Scientist: The target is a Ubiquitin 3 binding protein But2 C-terminal domain-containing protein from Sordariales.

Target sequence: MKLTTIAPLALARTVLATPFDPPKVKPMVPTVTTFNVSNFQAYSVIEDPKWSLIHFSVSVSTLFAPTFCTSFAITPDSHFIGDFPLKNCTEPRVSFTLTRTEDKGAALEVFHALAPPGPGLSRGTFKIPADWFEEKDGKSEDFVGPQSFFIEDLELLQPIWG

Starting minibinder: MTEEEREKLAKELAKLFKERGGVNSTMQIDFTDDDDKEVKAIALLAPLDPNDENKLVLVLFLFDKDGNQIDEITLSMTKEQFEKYTKN

Predicted starting complex, target first:
């Protein structure tokens, strides 16, 4: 039932053909699209073999239910949390990477494939500072930062046609 | 994997998590597959939605004896299903 929308008022708000003295109105603030990360956890252990794990939920600002993202890595020569290459979350239109940076922090990237008719890929990058990781006695490393955070300033990328 | 096999796996993993840990925990499981090959697994039980504790995700990462990841199984589970599986 879409006829209850104020269509004449929406048309009246289309001002392409009506010159007038505009009121002093602030420009519309661009809509900020964010990824809301929650329950973020990442850690390594000294086991045989050595491994690291990342998992978190992410909500996309377009009203999707939260999706679960997780990856596992064998890190045979390192007690640090390793890199996690691109992997789909339980919602396959959402994917992520985690890449350790030279300053011992990390870059978390989250991607969302937009649905037609305007196909595209949104990318958000969150810089995780080094002091959000804690090394334990040269044996393991844990993420100790906030488990919830926003990824803002999303970048729209060219559509991926596979 | 058949739906029957998925449900049997979910039931067994739920029982293990009830005994050894809860939500946001992991455990290592060693077992033998249908071809008598040794398989190592890391199982994870986690919440899906921070605002709805009824929604859980169970993930099983499978590795061969050399440490190569050979499979990954994701199972959805409600708290009601978890309780049902762990009563028996």
């Amino acid at each position: 039932m879409k006829l209850t929308t104020i269509a004449p008022l929406a048309l009246a708000r289309t001002v392409l053909a009506t010159p007038f003295d505009p009121p002093k109105v602030k420009p519309m603030v661009p809509t900020v699209t964010t990824f809301n990360v929650s329950n973020f956890q990442a850690y390594s252990v000294i086991e045989d073999p050595k491994w690291s794990l990342i998992h978190f939920s992410v909500s996309v600002s377009t009203l999707f239910a939260p999706t679960f993202c997780t990856s596992f890595a064998i890190t045979p020569d390192s007690h640090f949390i390793g890199d996690f290459p691109l992997k789909n979350c339980t919602e396959p239109r959402v994917s992520f990477t985690l890449t350790r940076t030279e300053d011992k922090g990390a870059a978390l990237e989250v991607f969302h494939a937009l649905a037609p008719p305007g196909p595209g890929l949104s990318r958000g990058t969150f810089k995780i500072p080094a002091d959000w990781f804690e090394e334990k006695d040269g044996k393991s490393e844990d993420f100790v930062g906030p488990q919830s955070f926003f990824i803002e300033d999303l970048e729209l990328l060219q559509p991926i046609w596979g | 994997m058949t739906e029957e096999e998925r449900e049997k796996l979910a039931k067994e993993l739920a029982k293990l998590f009830k005994e050894r840990g809860g939500v946001n925990s992991t455990m290592q499981i060693d077992f033998t597959d249908d071809d008598d090959k040794e398989v190592k697994a890391i199982a994870l039980l986690a919440p899906l939605d921070p605002n709805d504790e009824n929604k859980l995700v169970l993930v099983l990462f499978l590795f061969d004896k050399d440490g190569n990841q050979i499979d990954e199984i994701t199972l959805s589970m409600t708290k009601e299903q978890f309780e049902k599986y762990t009563k028996n």

Colleague: Every structure and outcome here is computed, and none is measured.

Scientist: The first variant changes the binder's F to Y at position 63, a strand residue resting on target F72 and I74. What happens?

Colleague: It comes out behind in the prediction. The tyrosine keeps those contacts and adds target P49, but the binder shifts and its N24 loses a hydrogen bond to target Q41. That rearrangement may outweigh the gain.

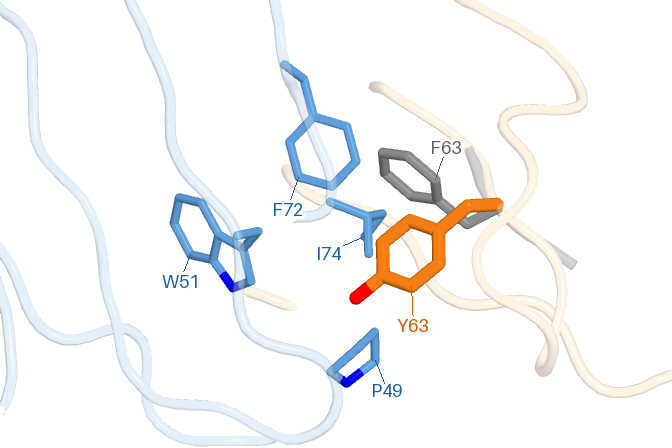
F to Y at position 63 near target P49, F72 and I74, with the old side chain gray, the new one orange and target residues blue. Here and below, any dashes link polar atoms that lie close in one sampled model; the discussion ignores those that don't recur across predictions.

Scientist: What about E to A at position 72? The binder's glutamate forms a salt bridge with target K87.

Colleague: The modelled interaction gets much weaker, and the binder cannot be placed reliably. Alanine has no charge to offer the lysine, so that bridge probably helps anchor the binder.

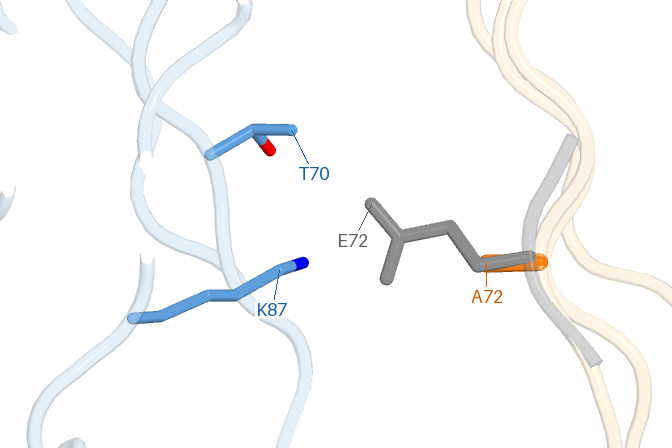
E to A at position 72, overlaid on the earlier pose near target T70 and K87.

Scientist: Next come L to E at position 48, Q to E at 69 and S to K at 76. The leucine lies against target T67 and F68, with a backbone hydrogen bond to S57. The other two have no lasting contact.

Colleague: This variant comes out ahead in the prediction and becomes the baseline. In a shifted pose, binder E48 keeps the backbone bond and adds a hydrogen bond to target T90, E69 leans on target F72, and K76 grazes target T90. The new contacts plausibly help, though no mutation can be credited alone.

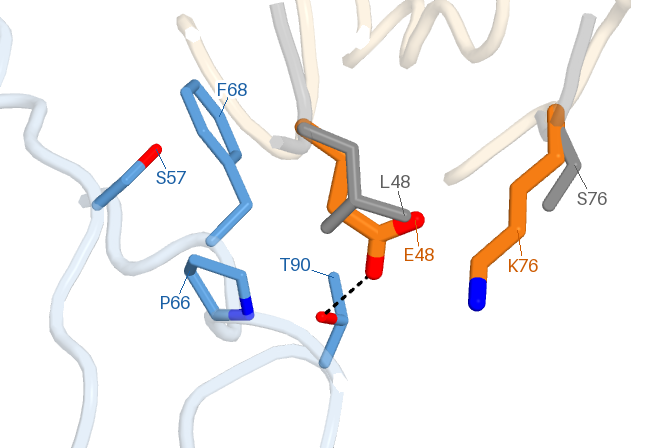
L to E at position 48 and S to K at 76, near target S57, F68 and T90.

Scientist: And N to Q at position 24? In this baseline the asparagine only brushes target T18 and N39.

Colleague: The prediction is essentially unchanged, so the baseline stays. The longer amide skims target R13, T14, V15 and N39, apparently trading one loose arrangement for another.

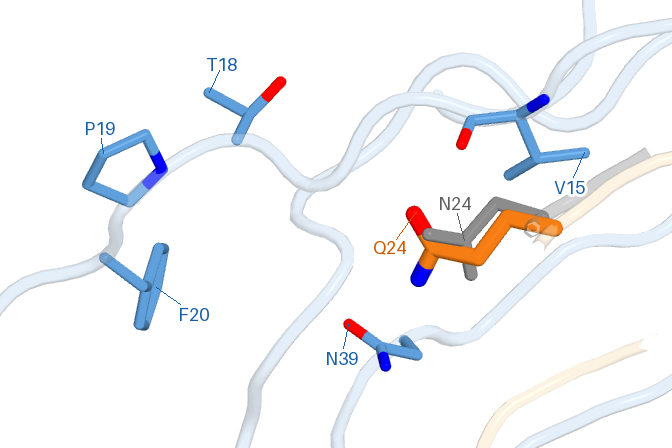
N to Q at position 24, near target V15, T18 and N39.

Scientist: How does P to H at position 50 fare? That loop proline sits against target N39.

Colleague: It falls far behind in the prediction. Histidine touches target S38 and N39 and even hydrogen-bonds to S38, so the contacts don't explain the loss. Perhaps the loop needs proline's rigidity.

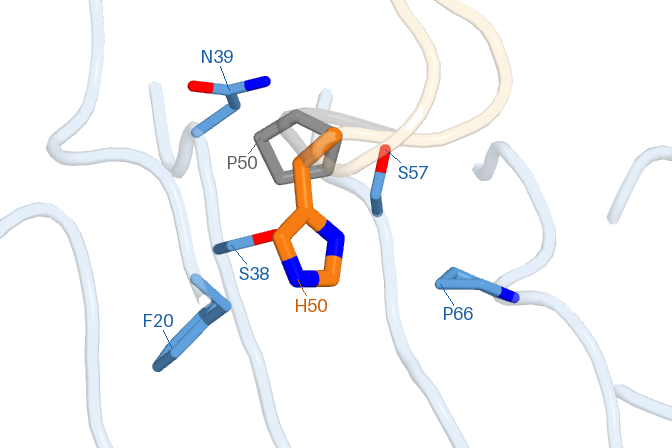
P to H at position 50, near target S38 and N39.

Scientist: Take G to Y at position 21, D to Y at 33, K to F at 65 and E to F at 69. G21 has no stable contact, while D33 grazes target K2, K65 grazes target P49 and E69 rests on target F72.

Colleague: The modelled interaction weakens greatly, with no dependable placement. Adding bulky rings while removing charges and a flexible glycine could disturb either the fold or the interface.

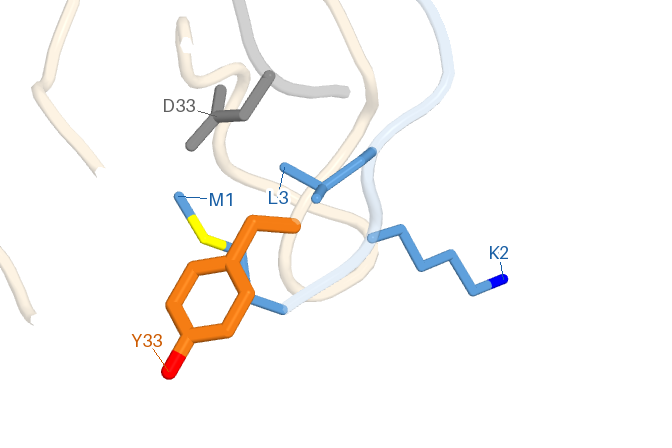
D to Y at position 33, overlaid on the earlier pose near target M1, K2 and L3.

Scientist: What of F to Y at position 31, A to Q at 46 and F to T at 61? These strand residues touch, respectively, target L3 and I6, target F68, and target L53, T70, S71 and F72.

Colleague: That combination comes out far behind in the prediction, and its position on the target is uncertain. Each mutation adds polarity to a largely hydrophobic contact, which may be the shared problem.

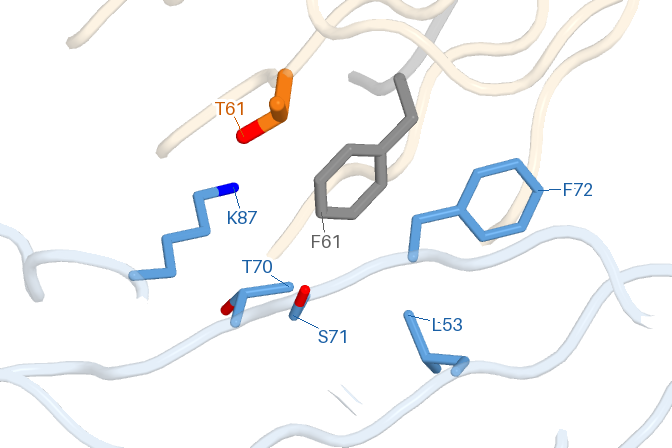
F to T at position 61, near target L53, T70, S71 and F72.

Scientist: Then D to E at position 49, where the loop aspartate touches target P66?

Colleague: The modelled interaction gets far weaker. Glutamate still touches P66, but the pose moves. Binder M1 and L62 pick up target L9, while binder E48 loses its hydrogen bond to target T90. The loop may be sensitive even to one extra methylene.

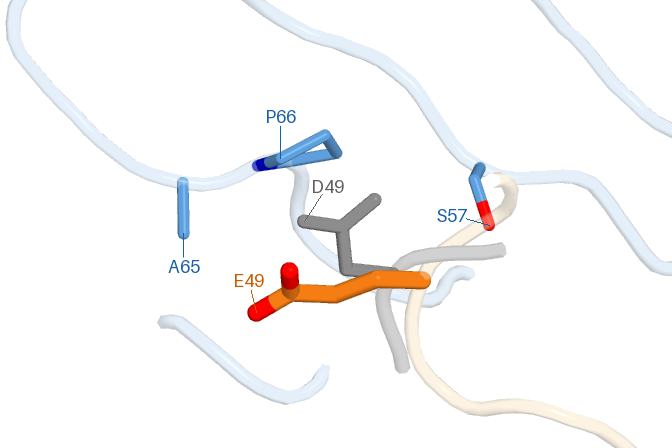
D to E at position 49, near target S57, A65 and P66.

Scientist: And M to F at position 1, which has no persistent contact with the target?

Colleague: The prediction puts it far behind, without a trustworthy binding position. The contacts offer no explanation.

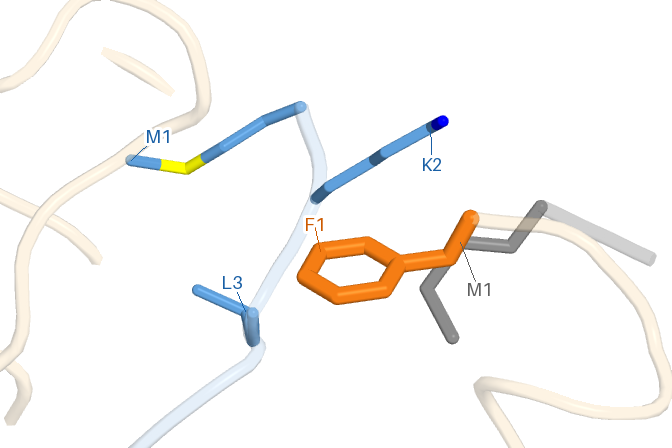
M to F at position 1, overlaid on the earlier pose near target M1, K2 and L3.

Scientist: Now I to K at position 29, F to W at 31 and E to A at 72. I29 touches target I6, F31 touches target L3 and I6, and E72 pairs with target K87.

Colleague: Here the modelled interaction is much weaker. The binder shifts, its K29 and W31 hold no steady contact, and A72 only grazes target K87. Losing both hydrophobic contacts and the salt bridge is the likely cause.

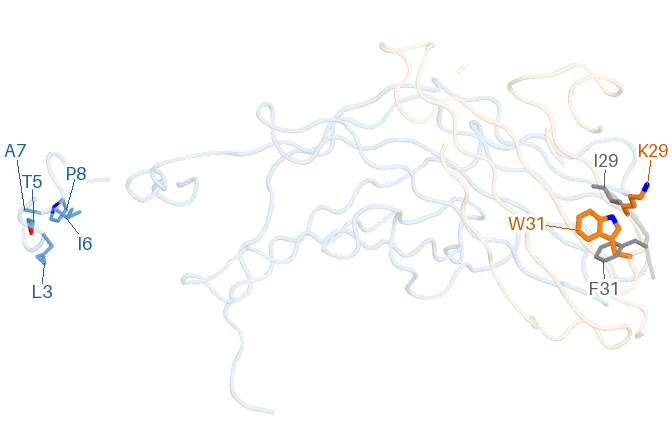
I to K at position 29 and F to W at 31, near target L3 and I6.

Scientist: What does L to R at position 44 do? This strand leucine nestles against target L53, H55 and F68.

Colleague: It comes out well behind in the prediction, with no convincing pose. A long, charged side chain probably fits poorly into that mostly hydrophobic patch.

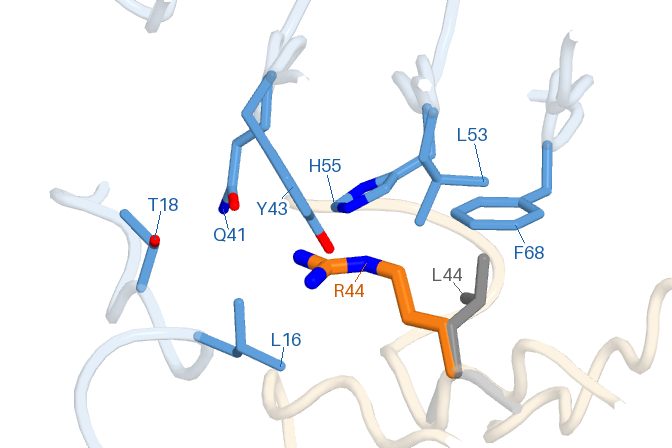
L to R at position 44, overlaid on the earlier pose near target L53, H55 and F68.

Scientist: How about K to R at position 55, a loop residue with no regular target contact?

Colleague: The modelled interaction gets stronger, and this becomes the baseline. Arginine lightly touches target A65 and P66, and binder E48 gains contact with target F68. Its broad guanidinium group may help settle the loop against the target.

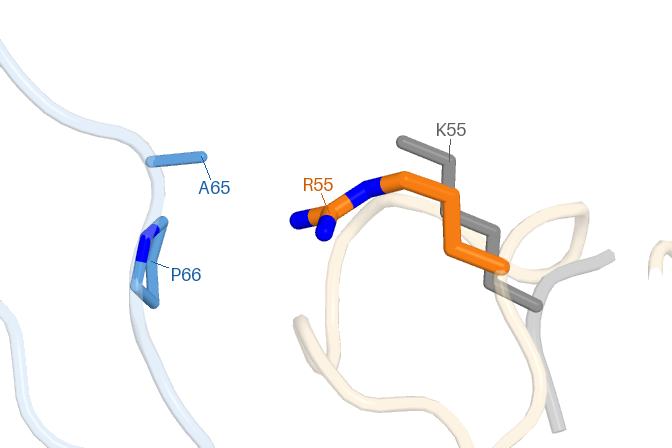
K to R at position 55, near target A65 and P66.

Scientist: Next are E to N at position 12, P to F at 50, K to L at 65 and T to E at 74. Helix residue E12 has no steady contact, P50 rests on target N39, K65 brushes target P49 and T74 brushes target T90.

Colleague: The variant lands far behind in the prediction, and its placement is unreliable. Replacing the proline is a suspect, given the histidine result, but the other mutations could contribute.

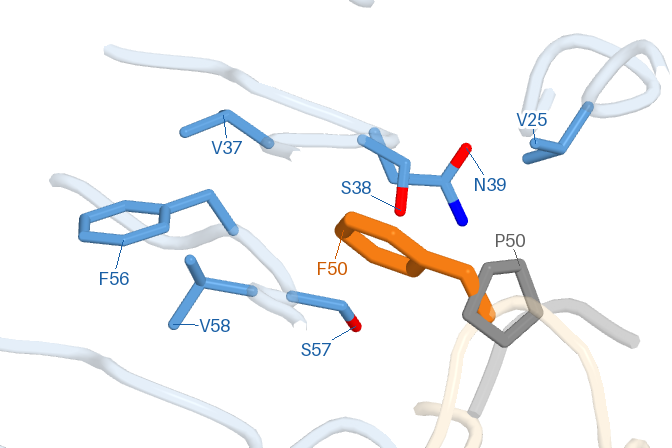
P to F at position 50, overlaid on the earlier pose near target S38 and N39.

Scientist: What does F to Y at position 63 do on this baseline, where the phenylalanine touches target P49, F72 and I74?

Colleague: The modelled interaction becomes much weaker. Tyrosine keeps the same partners, but the pose shifts and binder L44 loses target L53. The cost seems to lie in how the whole binder sits.

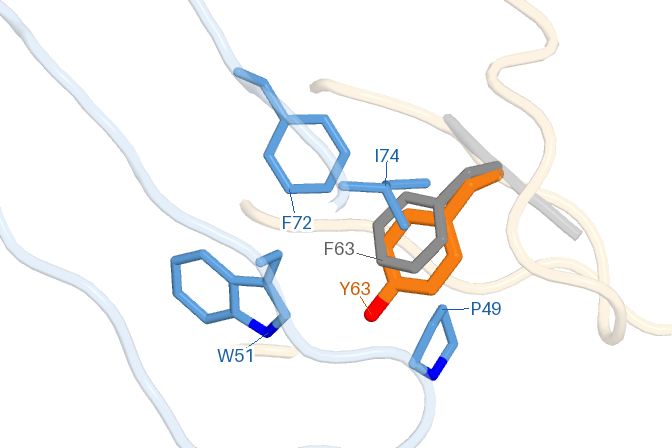
F to Y at position 63, near target P49, F72 and I74.

Scientist: Consider E to P at position 48, R to K at 55 and F to A at 61. E48 hydrogen-bonds to target S57 and T90 and touches T67 and F68. R55 skims target A65 and P66, and F61 covers target L53, T70, S71 and F72.

Colleague: They come out far behind in the prediction, with no credible pose. Proline lacks a backbone NH and glutamate's hydrogen-bonding side chain, lysine undoes an earlier gain, and alanine removes a broad ring. All could contribute.

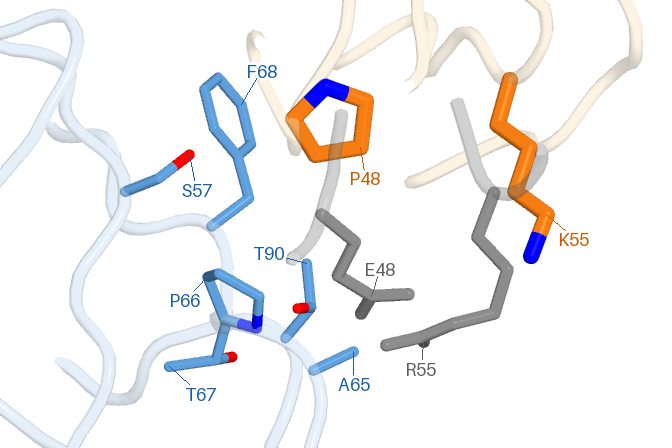
E to P at position 48 and R to K at 55, near target S57, P66 and T90.

Scientist: Then F to V at position 31, L to F at 45, F to Y at 63 and G to K at 67? F31 touches target L3, and L45 has no lasting contact. F63 lies on target P49, F72 and I74, while G67 grazes target P49 and I74.

Colleague: This set comes out ahead in the prediction and is the new baseline. Binder K67 forms a salt bridge with target D48 and rests on P49. V31 touches target L3 and I6, Y63 keeps its partners, and F45 has no steady contact. As the pose shifts, binder L44 loses target L53, but helix residues E12 and L13 meet target I6, and L16 meets target P8. The bridge and helix contacts may offset the tyrosine, which fared poorly alone, though no mutation's share is isolated.

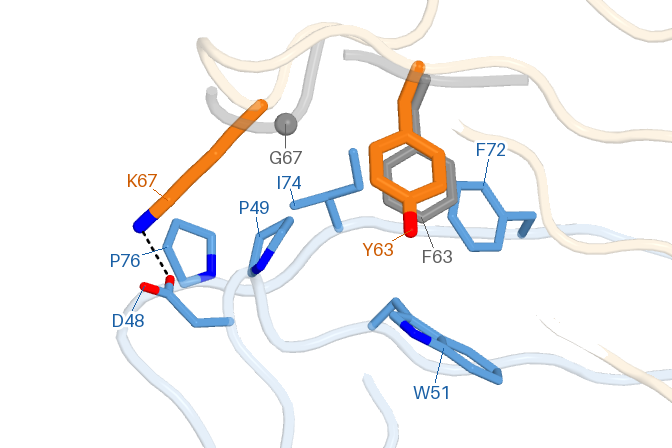
F to Y at position 63 and G to K at 67, near target D48, P49, F72 and I74.

Scientist: What about F to V at position 61? The ring spans target L53, T70, S71 and F72.

Colleague: The modelled interaction weakens sharply. Valine reaches only F72, binder L13 loses target I6, and binder E69 loses target F72 and a hydrogen bond to the I74 backbone. Hydrophobicity alone seems insufficient without the ring's size.

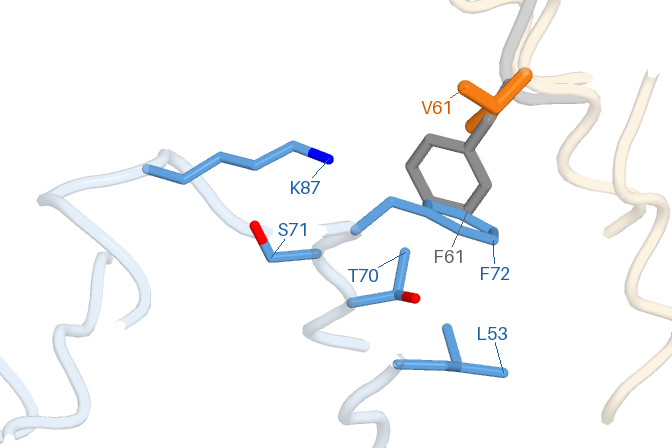
F to V at position 61, near target L53, T70, S71 and F72.

Scientist: Take D to L at position 30, L to F at 44, A to E at 46 and L to F at 62. D30 pairs backbones with target A7 and touches L9. L44 touches target H55 and F68, A46 touches target F68, and L62 touches target L3.

Colleague: The prediction leaves this variant far behind. Binder L30 and F62 keep the old contacts, F44 trades target F68 for L53 and T70, and E46 adds hydrogen bonds to target N39 and H55. Elsewhere, the binder loses contacts with target I6, T14 and T67, so the larger side chains may be disturbing the wider fit.

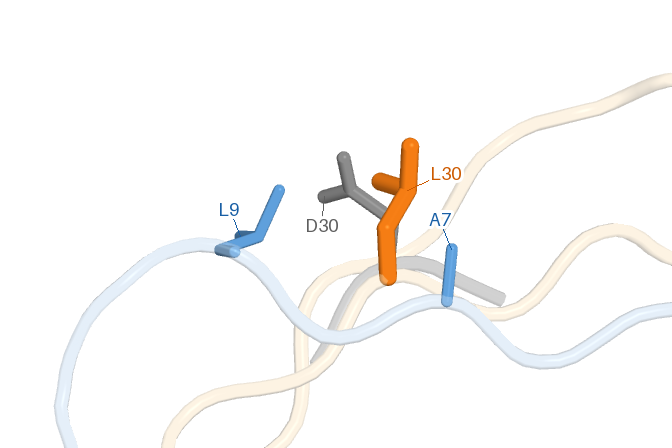
D to L at position 30, near target A7 and L9.

Scientist: Which design is best overall?

Colleague: The current baseline, which comes out far ahead of the start in the prediction and has a confidently modelled interface. It carries V31, F45, E48, R55, Y63, K67, E69 and K76.

Its sequence: MTEEEREKLAKELAKLFKERGGVNSTMQIDVTDDDDKEVKAIALFAPEDPNDENRLVLVLFLYDKDKNEIDEITLKMTKEQFEKYTKN

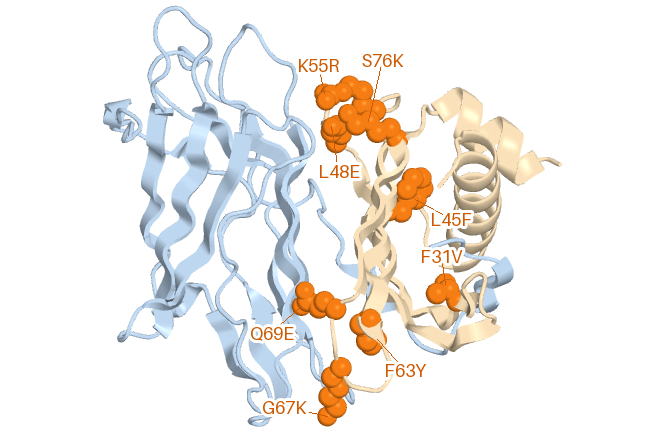
The final complex, with the target pale blue, the binder pale orange and side chains that differ from the start as orange spheres.

Scientist: So what does this target want from a binder?

Colleague: The predictions favor a binder strand, positions 26 to 32, that pairs backbones with the target's N-terminal stretch, with hydrophobic I29, V31 and helix leucines covering target L3, I6 and P8. On the target's sheet, they favor a large ring at binder position 61 over target L53, T70 and F72, and uncharged, hydrophobic L44 and A46 against target F68.

Around that core, they favor glutamate at binder position 72 for target K87 and arginine at 55 by target P66. Glutamate at 48 for target T90 and lysine at 67 for target D48 also look useful, although each arrived with other mutations. The predictions argue against replacing binder D49 or P50, shrinking F61, putting a charge at 44, or introducing tyrosine at 63 on its own.